The starting design was a 124-residue nanobody modelled against MoaD, a molybdenum cofactor biosynthesis protein from Bacteroidota.

Target sequence: MKIEVFAILKDYFKKEFEIADQLDTIADLKQHLIAINPSSVEVLSRCRFAVEDDFVVDSYKITRNDNIMIIPPSSGG

Starting design: EVQLVESGGGLVQPGGSLRLSCAASGFTFSDYMMGWFRQAPGQEREFVALIEWDGGTLDYSDSAKGRFTISRDNAKNTVYLQMNSLKPEDTGVYFCAALVFRGGDDPADDEIYWGQGTQVTVSS

Co-folded model of the target and the binder:
């Protein structure tokens, strides 16, 4: 799967990268990313994950060819 | 209801410029990030640019860097994409997107809203 991160997340991860691991859900992806960079645990808890033009929930089943955007919340109101 | 209306697309020669506009309504525009995405026929929609609620630029795609500028006017509820030095590979339908997160604590109403798109064609 391919990951693209935005905004403040670029302080924790590369803008774009691939994960070859077979991960089942977005929840599993979050745990994988926290293991890569434990400093990201708080910011990732507030992020939203998008696949194919829509936000997806933590139980979303990842497919091998998914392109996943990780978007932090806006600091505004 | 949320509406995003893009305009400013058209036919332009390579090296030319276009300014896209996206008029937004139905939400508190100044609270949310806005973005531009594009799609060529038979391709997946791809990221172009993203701008923070206060006008701070968050990111550009590699293909947009140095040529495209995203901006916003919160008084007019409008986001812009200035496209310079256009190339044939920039051809596609350009979509405005609103990344609407309601309060940080409840994701149930979070939504990505998309406009109808405006055609950009770069051809001699």
């Amino acid at each position: 799967m391919k990951i693209e991160v935005f905004a403040i997340l670029k302080d924790y991860f590369k803008k774009e990268f691939e994960i070859a691991d077979q991960l089942d859900t977005i929840a599993d992806l979050k745990q994988h990313l926290i293991a890569i960079n434990p400093s990201s645990v708080e910011v990732l808890s507030r992020c939203r994950f998008a696949v194919e033009d829509d936000f997806v929930v933590d139980s979303y089943k990842i497919t091998r060819n998914d392109n996943i955007m990780i978007i932090p919340p806006s600091s505004g109101g | 209801e949320v509406q995003l209306v893009e305009s400013g697309g058209g036919l332009v020669q390579p090296g030319g410029s276009l300014r896209l506009s996206c008029a937004a309504s139905g939400f508190t525009f100044s609270d949310y990030m806005m973005g531009w995405f594009r799609q060529a026929p038979g391709q997946e929609r791809e990221f172009v640019a993203l701008i923070e609620w206060d006008g701070g630029t968050l990111d550009y795609s590699d293909s947009a860097k140095g040529r495209f500028t995203i901006s916003r006017d919160n008084a007019k509820n409008t986001v812009y994409l200035q496209m310079n030095s256009l190339k044939p590979e920039d051809t596609g339908v350009y979509f405005c997107a609103a990344l609407v997160f309601r309060g940080g604590d409840d994701p149930a109403d979070d939504e990505i809203y998309w406009g109808q798109g405006t055609q950009v064609t770069v051809s001699s």

The nanobody sat with both its loops and its framework against the target. CDR3 covered the target's Arg48, Phe55 and Ile71, while CDR2 reached Lys10, Lys15 and the C-terminal tail. Framework residues met the target's Phe6, Asp53, Asn67 and Met69.

Numbering runs sequentially along each chain, without an antibody scheme. Each mutant was built on the working design, the best so far, and compared with it. All structures and binding changes were computed, not measured.

## Phe101→Gln

Phe101 in CDR3 nestled among the target's Arg48, Phe55, Ile71, Pro72 and Pro73. The Phe101→Gln mutant was predicted to bind less avidly than the working design. It had no reliable pose, but a polar amide probably makes a poor substitute for a ring on this largely nonpolar patch.

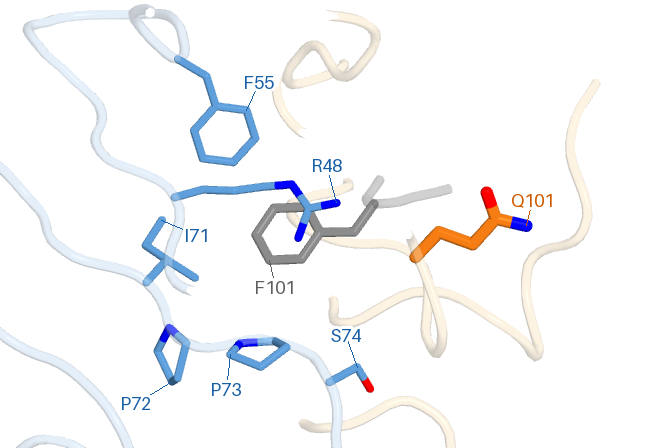
Phe101→Gln beside Arg48, Phe55 and Ile71 to Ser74, with the old side chain gray, the new one orange and target residues blue. Here and below, any dashes link polar atoms that lie close in one sampled model; only those that persist from model to model count as bonds in the text.

## Asp110→Gln

Asp110 in CDR3 formed a salt bridge with the target's Arg48 and leaned on Phe55. After Asp110→Gln, the binder was expected to hold on more loosely. Its placement was uncertain, though losing the charge that paired with arginine is a likely cause.

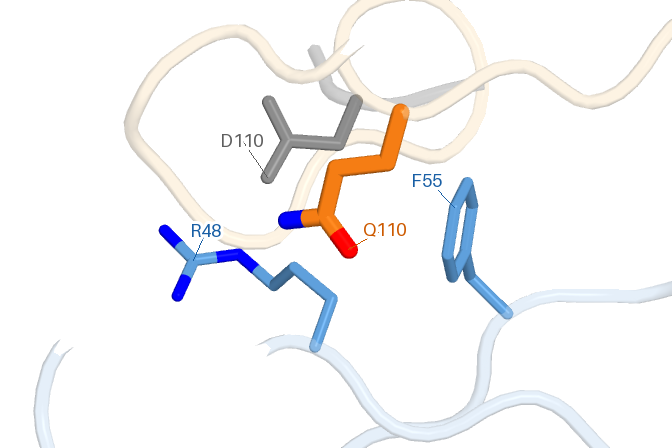
Asp110→Gln with the target's Arg48 and Phe55.

## Glu52→Arg

The binder's Glu52, in CDR2, only brushed Ser74 and Ser75 in the target's tail. With Glu52→Arg, predicted binding was weaker. No dependable pose emerged to show whether arginine's length or its reversed charge was responsible.

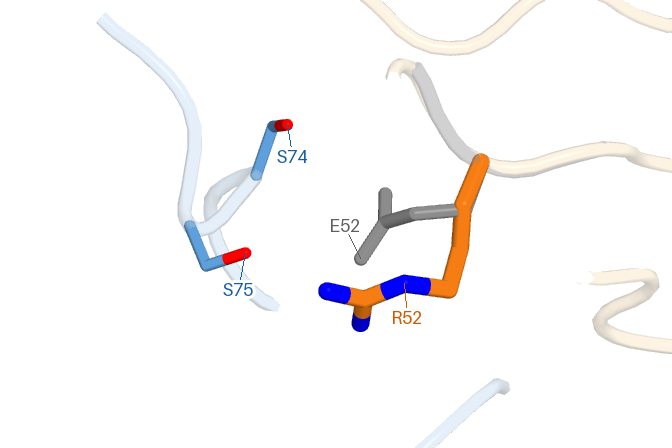
Glu52→Arg laid onto the earlier pose, near the target's Ser74 and Ser75.

## Asp59→Asn and Gly104→Asn

The binder's Asp59 made salt bridges with the target's Lys10 and Lys15, while Gly104 grazed the target's Arg48. The model suggested that replacing both with asparagine lowered affinity, and it settled on no clear pose. Neutralizing the lysines' partner may have hurt, but neither replacement was tested alone.

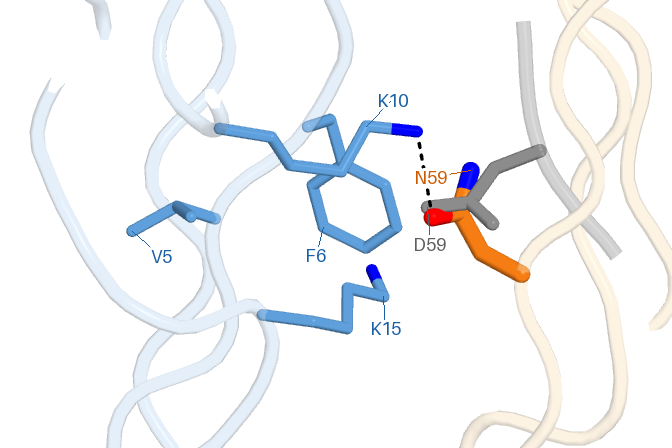
Asp59→Asn with the target's Phe6, Lys10 and Lys15.

## Glu111→Tyr

Glu111 in CDR3 lay near another negative charge, the target's Asp54. The binder with Glu111→Tyr underperformed the working design in the prediction. Removing a repulsion might have been expected to help, and without a trustworthy pose the loss went unexplained.

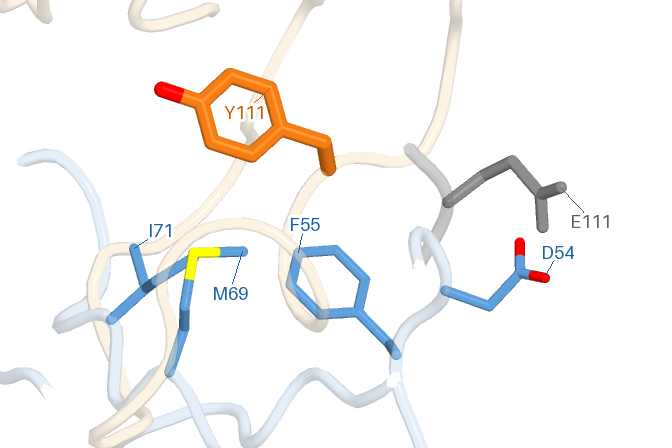
Glu111→Tyr overlaid on the earlier pose, with the target's Asp54, Phe55, Met69 and Ile71.

## Asp105→Trp and Ile112→Tyr

Two CDR3 residues became aromatic: Asp105, which had no stable contact, and Ile112, which rested against the target's Asp54 and Phe55. The computed interaction lost strength. The added bulk may have fitted badly, but the pose was uncertain and the two effects could not be separated.

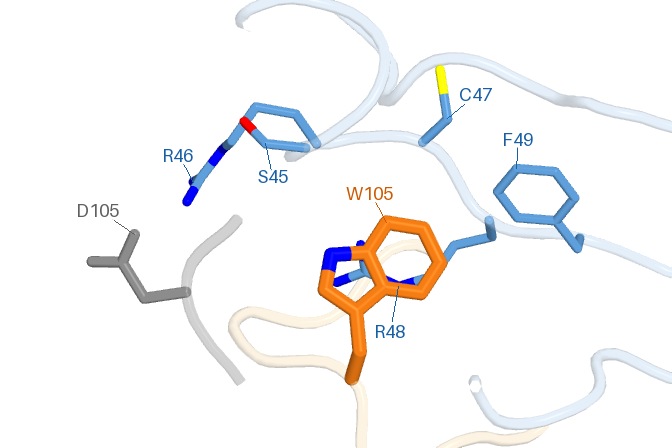
Asp105→Trp placed on the earlier pose, alongside the target's Ser45 to Phe49.

## Gly104→Trp

Gly104, at the edge of the target's Arg48, was replaced by tryptophan. This mutant was predicted to bind about as well as the working design and was not kept. The ring found no lasting partner, although the binder's Asp105 gained a backbone hydrogen bond to Arg48. The position apparently tolerated bulk without rewarding it.

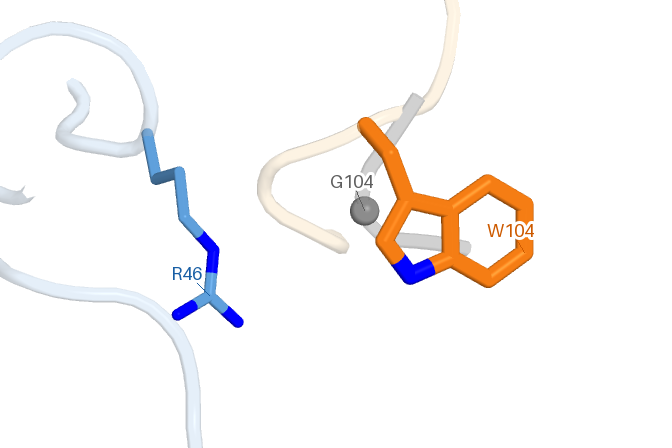
Gly104→Trp near the target's Arg46.

## Glu52→His

Histidine replaced the binder's Glu52, in light contact with the target's Ser74 and Ser75. Afterwards, the modelled hold on the target was looser. The pose was unresolved, though a ring may suit serine hydroxyls less well here than a flexible carboxylate does.

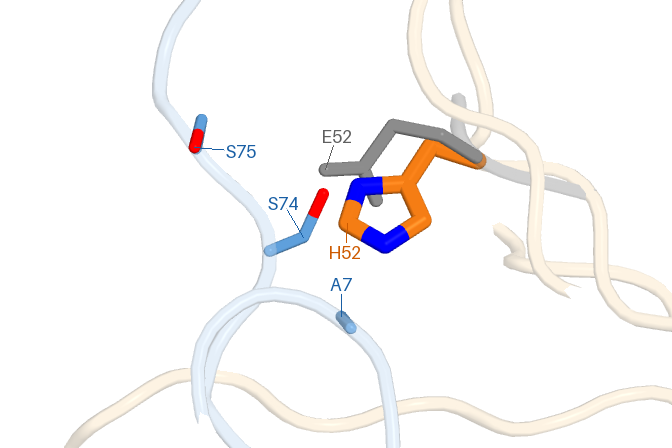
Glu52→His with the target's Ala7, Ser74 and Ser75.

## Leu58→Phe

Leu58 in CDR2 made only glancing contact with the target's Lys10. With Leu58→Phe, predicted binding was tighter, and this mutant became the working design.

The ring settled against the target's Ala7, Ile71 and Pro72. Elsewhere, the binder's Asp59 picked up the target's Phe6 and Leu99 picked up Phe55, while Asp31 and Trp53 lost hydrogen bonds to the target's tail. Covering more nonpolar surface probably outweighed those losses.

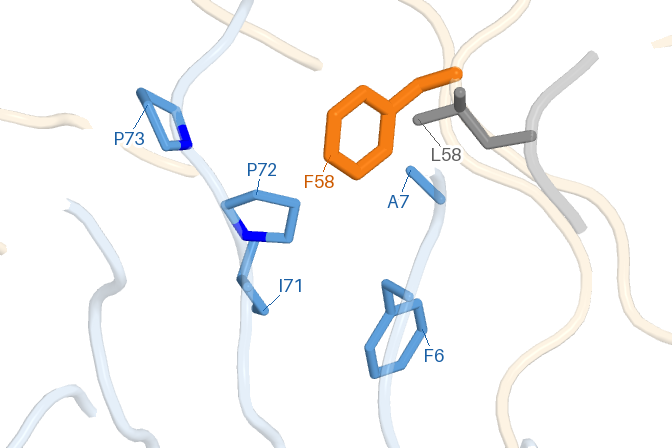
Leu58→Phe among the target's Phe6, Ala7, Ile71, Pro72 and Pro73.

## Val100→Phe and Ile112→Met

In CDR3, Val100 skimmed the target's Phe55, while Ile112 now lay along Asp53, Asp54 and Phe55, with a backbone hydrogen bond to Asp54. The model suggested that Val100→Phe with Ile112→Met raised affinity, and both were carried forward.

Phe100 still hardly reached Phe55, and Met112 kept the same three neighbours without the hydrogen bond. The binder's Arg45 gained a hydrogen bond to the backbone of the target's Glu52. Phe101 gained packing against the target's Ile71 and Pro73 as Leu99 left Ile71. The interface may have seated better overall, but neither replacement can take the credit alone.

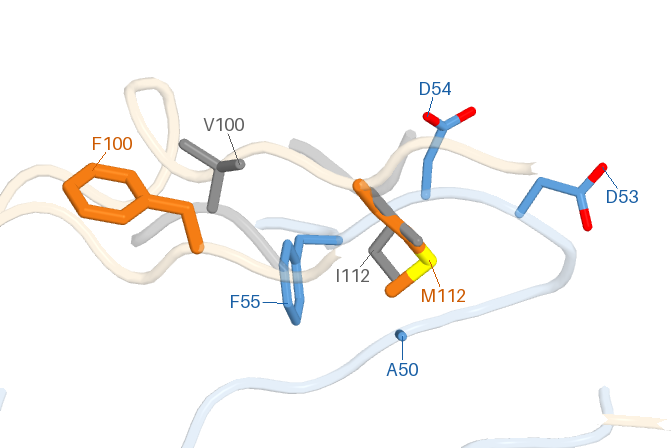
Val100→Phe and Ile112→Met with the target's Ala50, Asp53, Asp54 and Phe55.

## Met33→Thr

Met33 in CDR1 had no consistent contact with the target. The binder with Met33→Thr was predicted to fall far short of the working design and could not be placed reliably. Direct contacts did not explain this, though methionine may support the neighbouring loops.

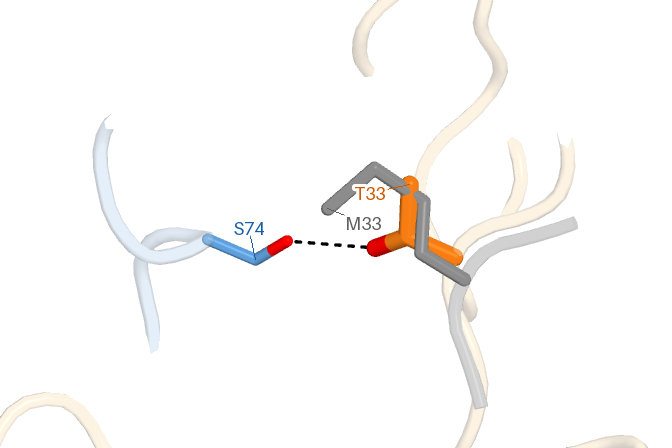
Met33→Thr near the target's Ser74.

## Gly103→Pro

Gly103 in CDR3 also lacked a regular partner on the target. With Gly103→Pro, the computed interaction gained strength, and the replacement joined the working design. Proline pressed against the target's Arg46 and Pro73, and the binder's Glu52 added packing against the target's Ser75. Proline's restricted backbone may also have steadied the loop.

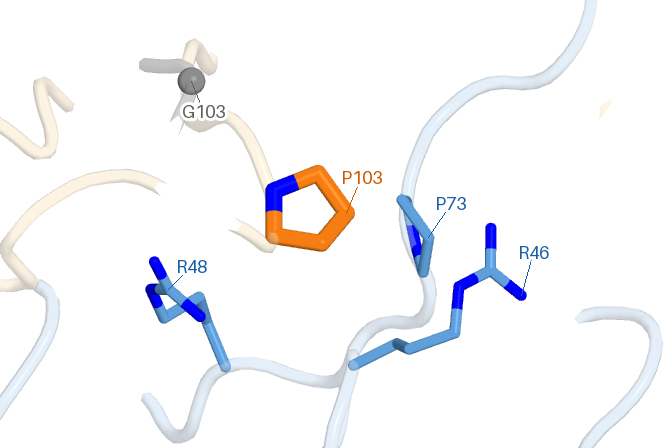
Gly103→Pro by the target's Arg46, Arg48 and Pro73, with the old binder laid onto the new pose.

## Phe58→Val

The binder's Phe58 covered the target's Ala7, Ile71 and Pro72. The Phe58→Val mutant was expected to bind far less avidly. Valine made no stable contact, probably being too short to reach the patch, and new contacts from the binder's Met33, Phe47 and Trp53 did not compensate.

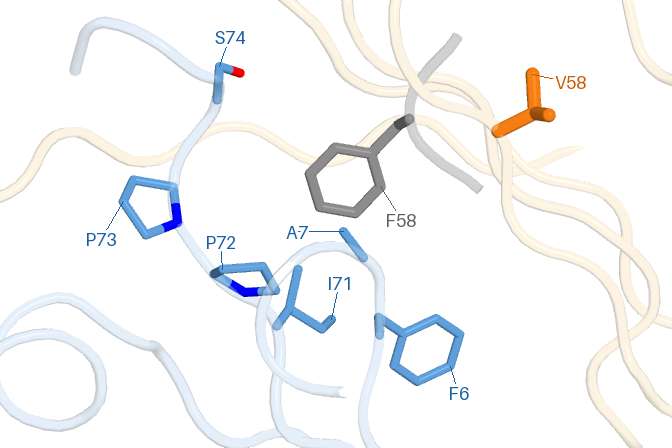
Phe58→Val with the target's Phe6, Ala7 and Ile71 to Ser74.

## Glu52→Asp

By now the binder's Glu52 hydrogen-bonded to the target's Ser74 and Ser75, including the Ser75 backbone. After Glu52→Asp, the binder was predicted to hold on more loosely. Aspartate touched Ser74 but made none of those bonds. With the charge unchanged, the likely problem was a side chain one carbon too short.

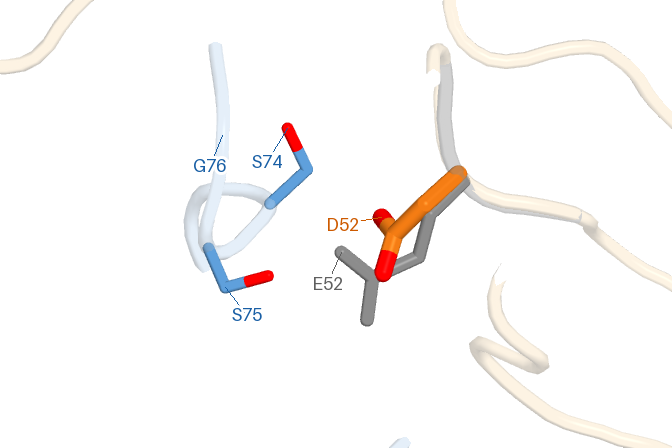
Glu52→Asp beside the target's Ser74, Ser75 and Gly76.

## Phe58→Val and Asp110→Ile

This mutant replaced both the ring against the target's Ala7, Ile71 and Pro72 and the acid paired with its Arg48. Modelled binding was far weaker, with no convincing pose. Valine at 58 had been very costly alone, so the share due to losing the salt bridge was unclear.

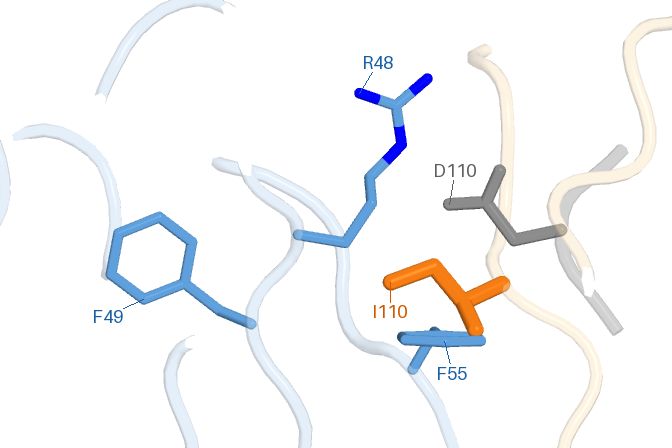
Asp110→Ile superposed on the earlier pose, with the target's Arg48, Phe49 and Phe55.

## Phe58→Met

Flexible, nonpolar methionine replaced Phe58, which lay on the target's Ala7, Ile71 and Pro72. The model put affinity far lower than before. Met58 found no steady contact, and the binder's Leu50 came away from the target's Phe6. Together with leucine and valine, this suggested that the patch favored a broad, rigid ring over hydrophobicity alone.

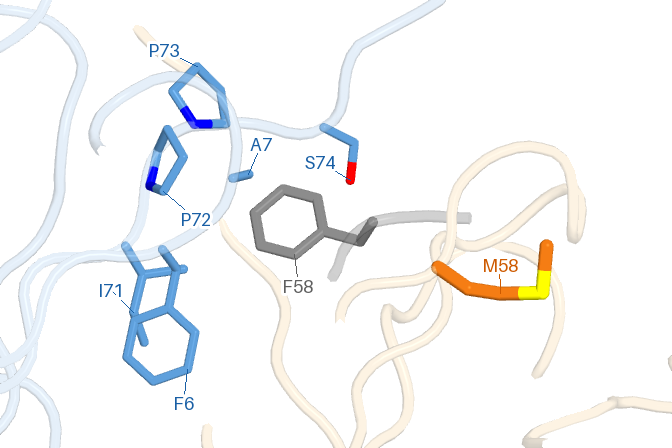
Phe58→Met facing the target's Phe6, Ala7 and Ile71 to Ser74.

## Glu52→Gln and Met112→Val

The binder's Glu52 bonded to the target's tail serines, and Met112 lay across the target's Asp53 to Phe55. With Glu52→Gln and Met112→Val, the binder was predicted to underperform the working design by a wide margin. Its pose was uncertain, and lost charge at 52, lost reach at 112 or both could have been responsible.

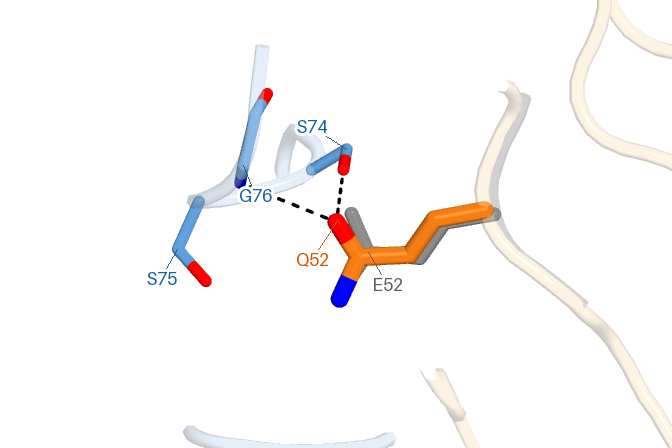
Glu52→Gln with the target's Ser74, Ser75 and Gly76.

## Met33→Tyr and Asp110→Glu

The binder's Met33 now just reached the target's Pro72, while Asp110 still engaged Arg48 and Phe55. With Met33→Tyr and Asp110→Glu, the computed interaction lost a great deal of strength.

Glu110 kept the salt bridge. Tyr33 contacted the target's Ile71 and Ser74 and hydrogen-bonded to the backbone of Pro72 and Pro73, but the binder's Glu52 lost its grip on the target's Ser75. The new contacts may have displaced better ones, although neither replacement was isolated.

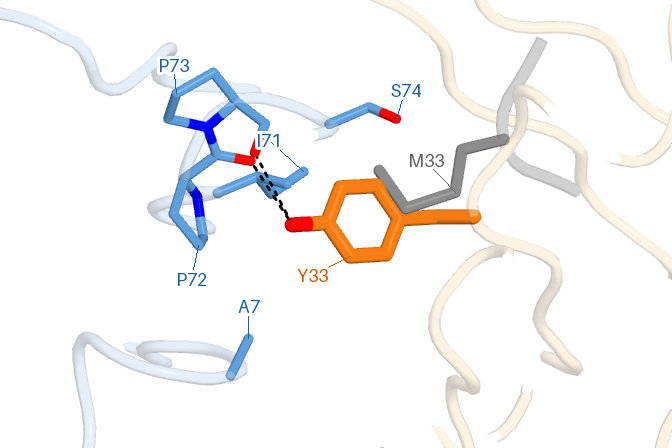
Met33→Tyr with the target's Ala7 and Ile71 to Ser74.

## What this target wants

The best design combined Leu58→Phe, Val100→Phe, Gly103→Pro and Ile112→Met, and was predicted to bind far better than the start, with a confidently modelled interface.

Final design: EVQLVESGGGLVQPGGSLRLSCAASGFTFSDYMMGWFRQAPGQEREFVALIEWDGGTFDYSDSAKGRFTISRDNAKNTVYLQMNSLKPEDTGVYFCAALFFRPGDDPADDEMYWGQGTQVTVSS

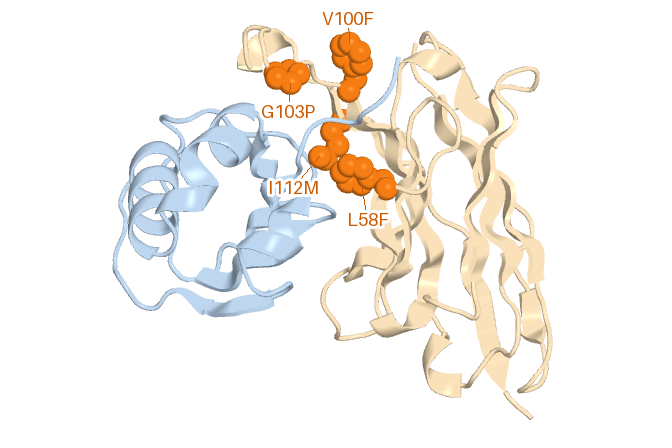
The final complex, with the target pale blue, the binder pale orange and side chains that differ from the start as orange spheres.

The predictions favored aromatic rings at binder positions 58 and 101, around the target's Ile71 and Pro72, and proline at 103 against its Arg46 and Pro73. They also favored three acids: Glu52 with enough reach for the target's tail serines, Asp110 opposite its Arg48 and, less certainly, Asp59 by its Lys10 and Lys15. Phe100 and Met112 were supported only as a pair, with methionine lying along the target's Asp53 to Phe55.

The same predictions argued against aliphatic side chains at 58, a polar amide at 101, neutralizing those acids or shortening Glu52. They also favored keeping Met33 and Glu111, even though neither looked useful from its contacts alone.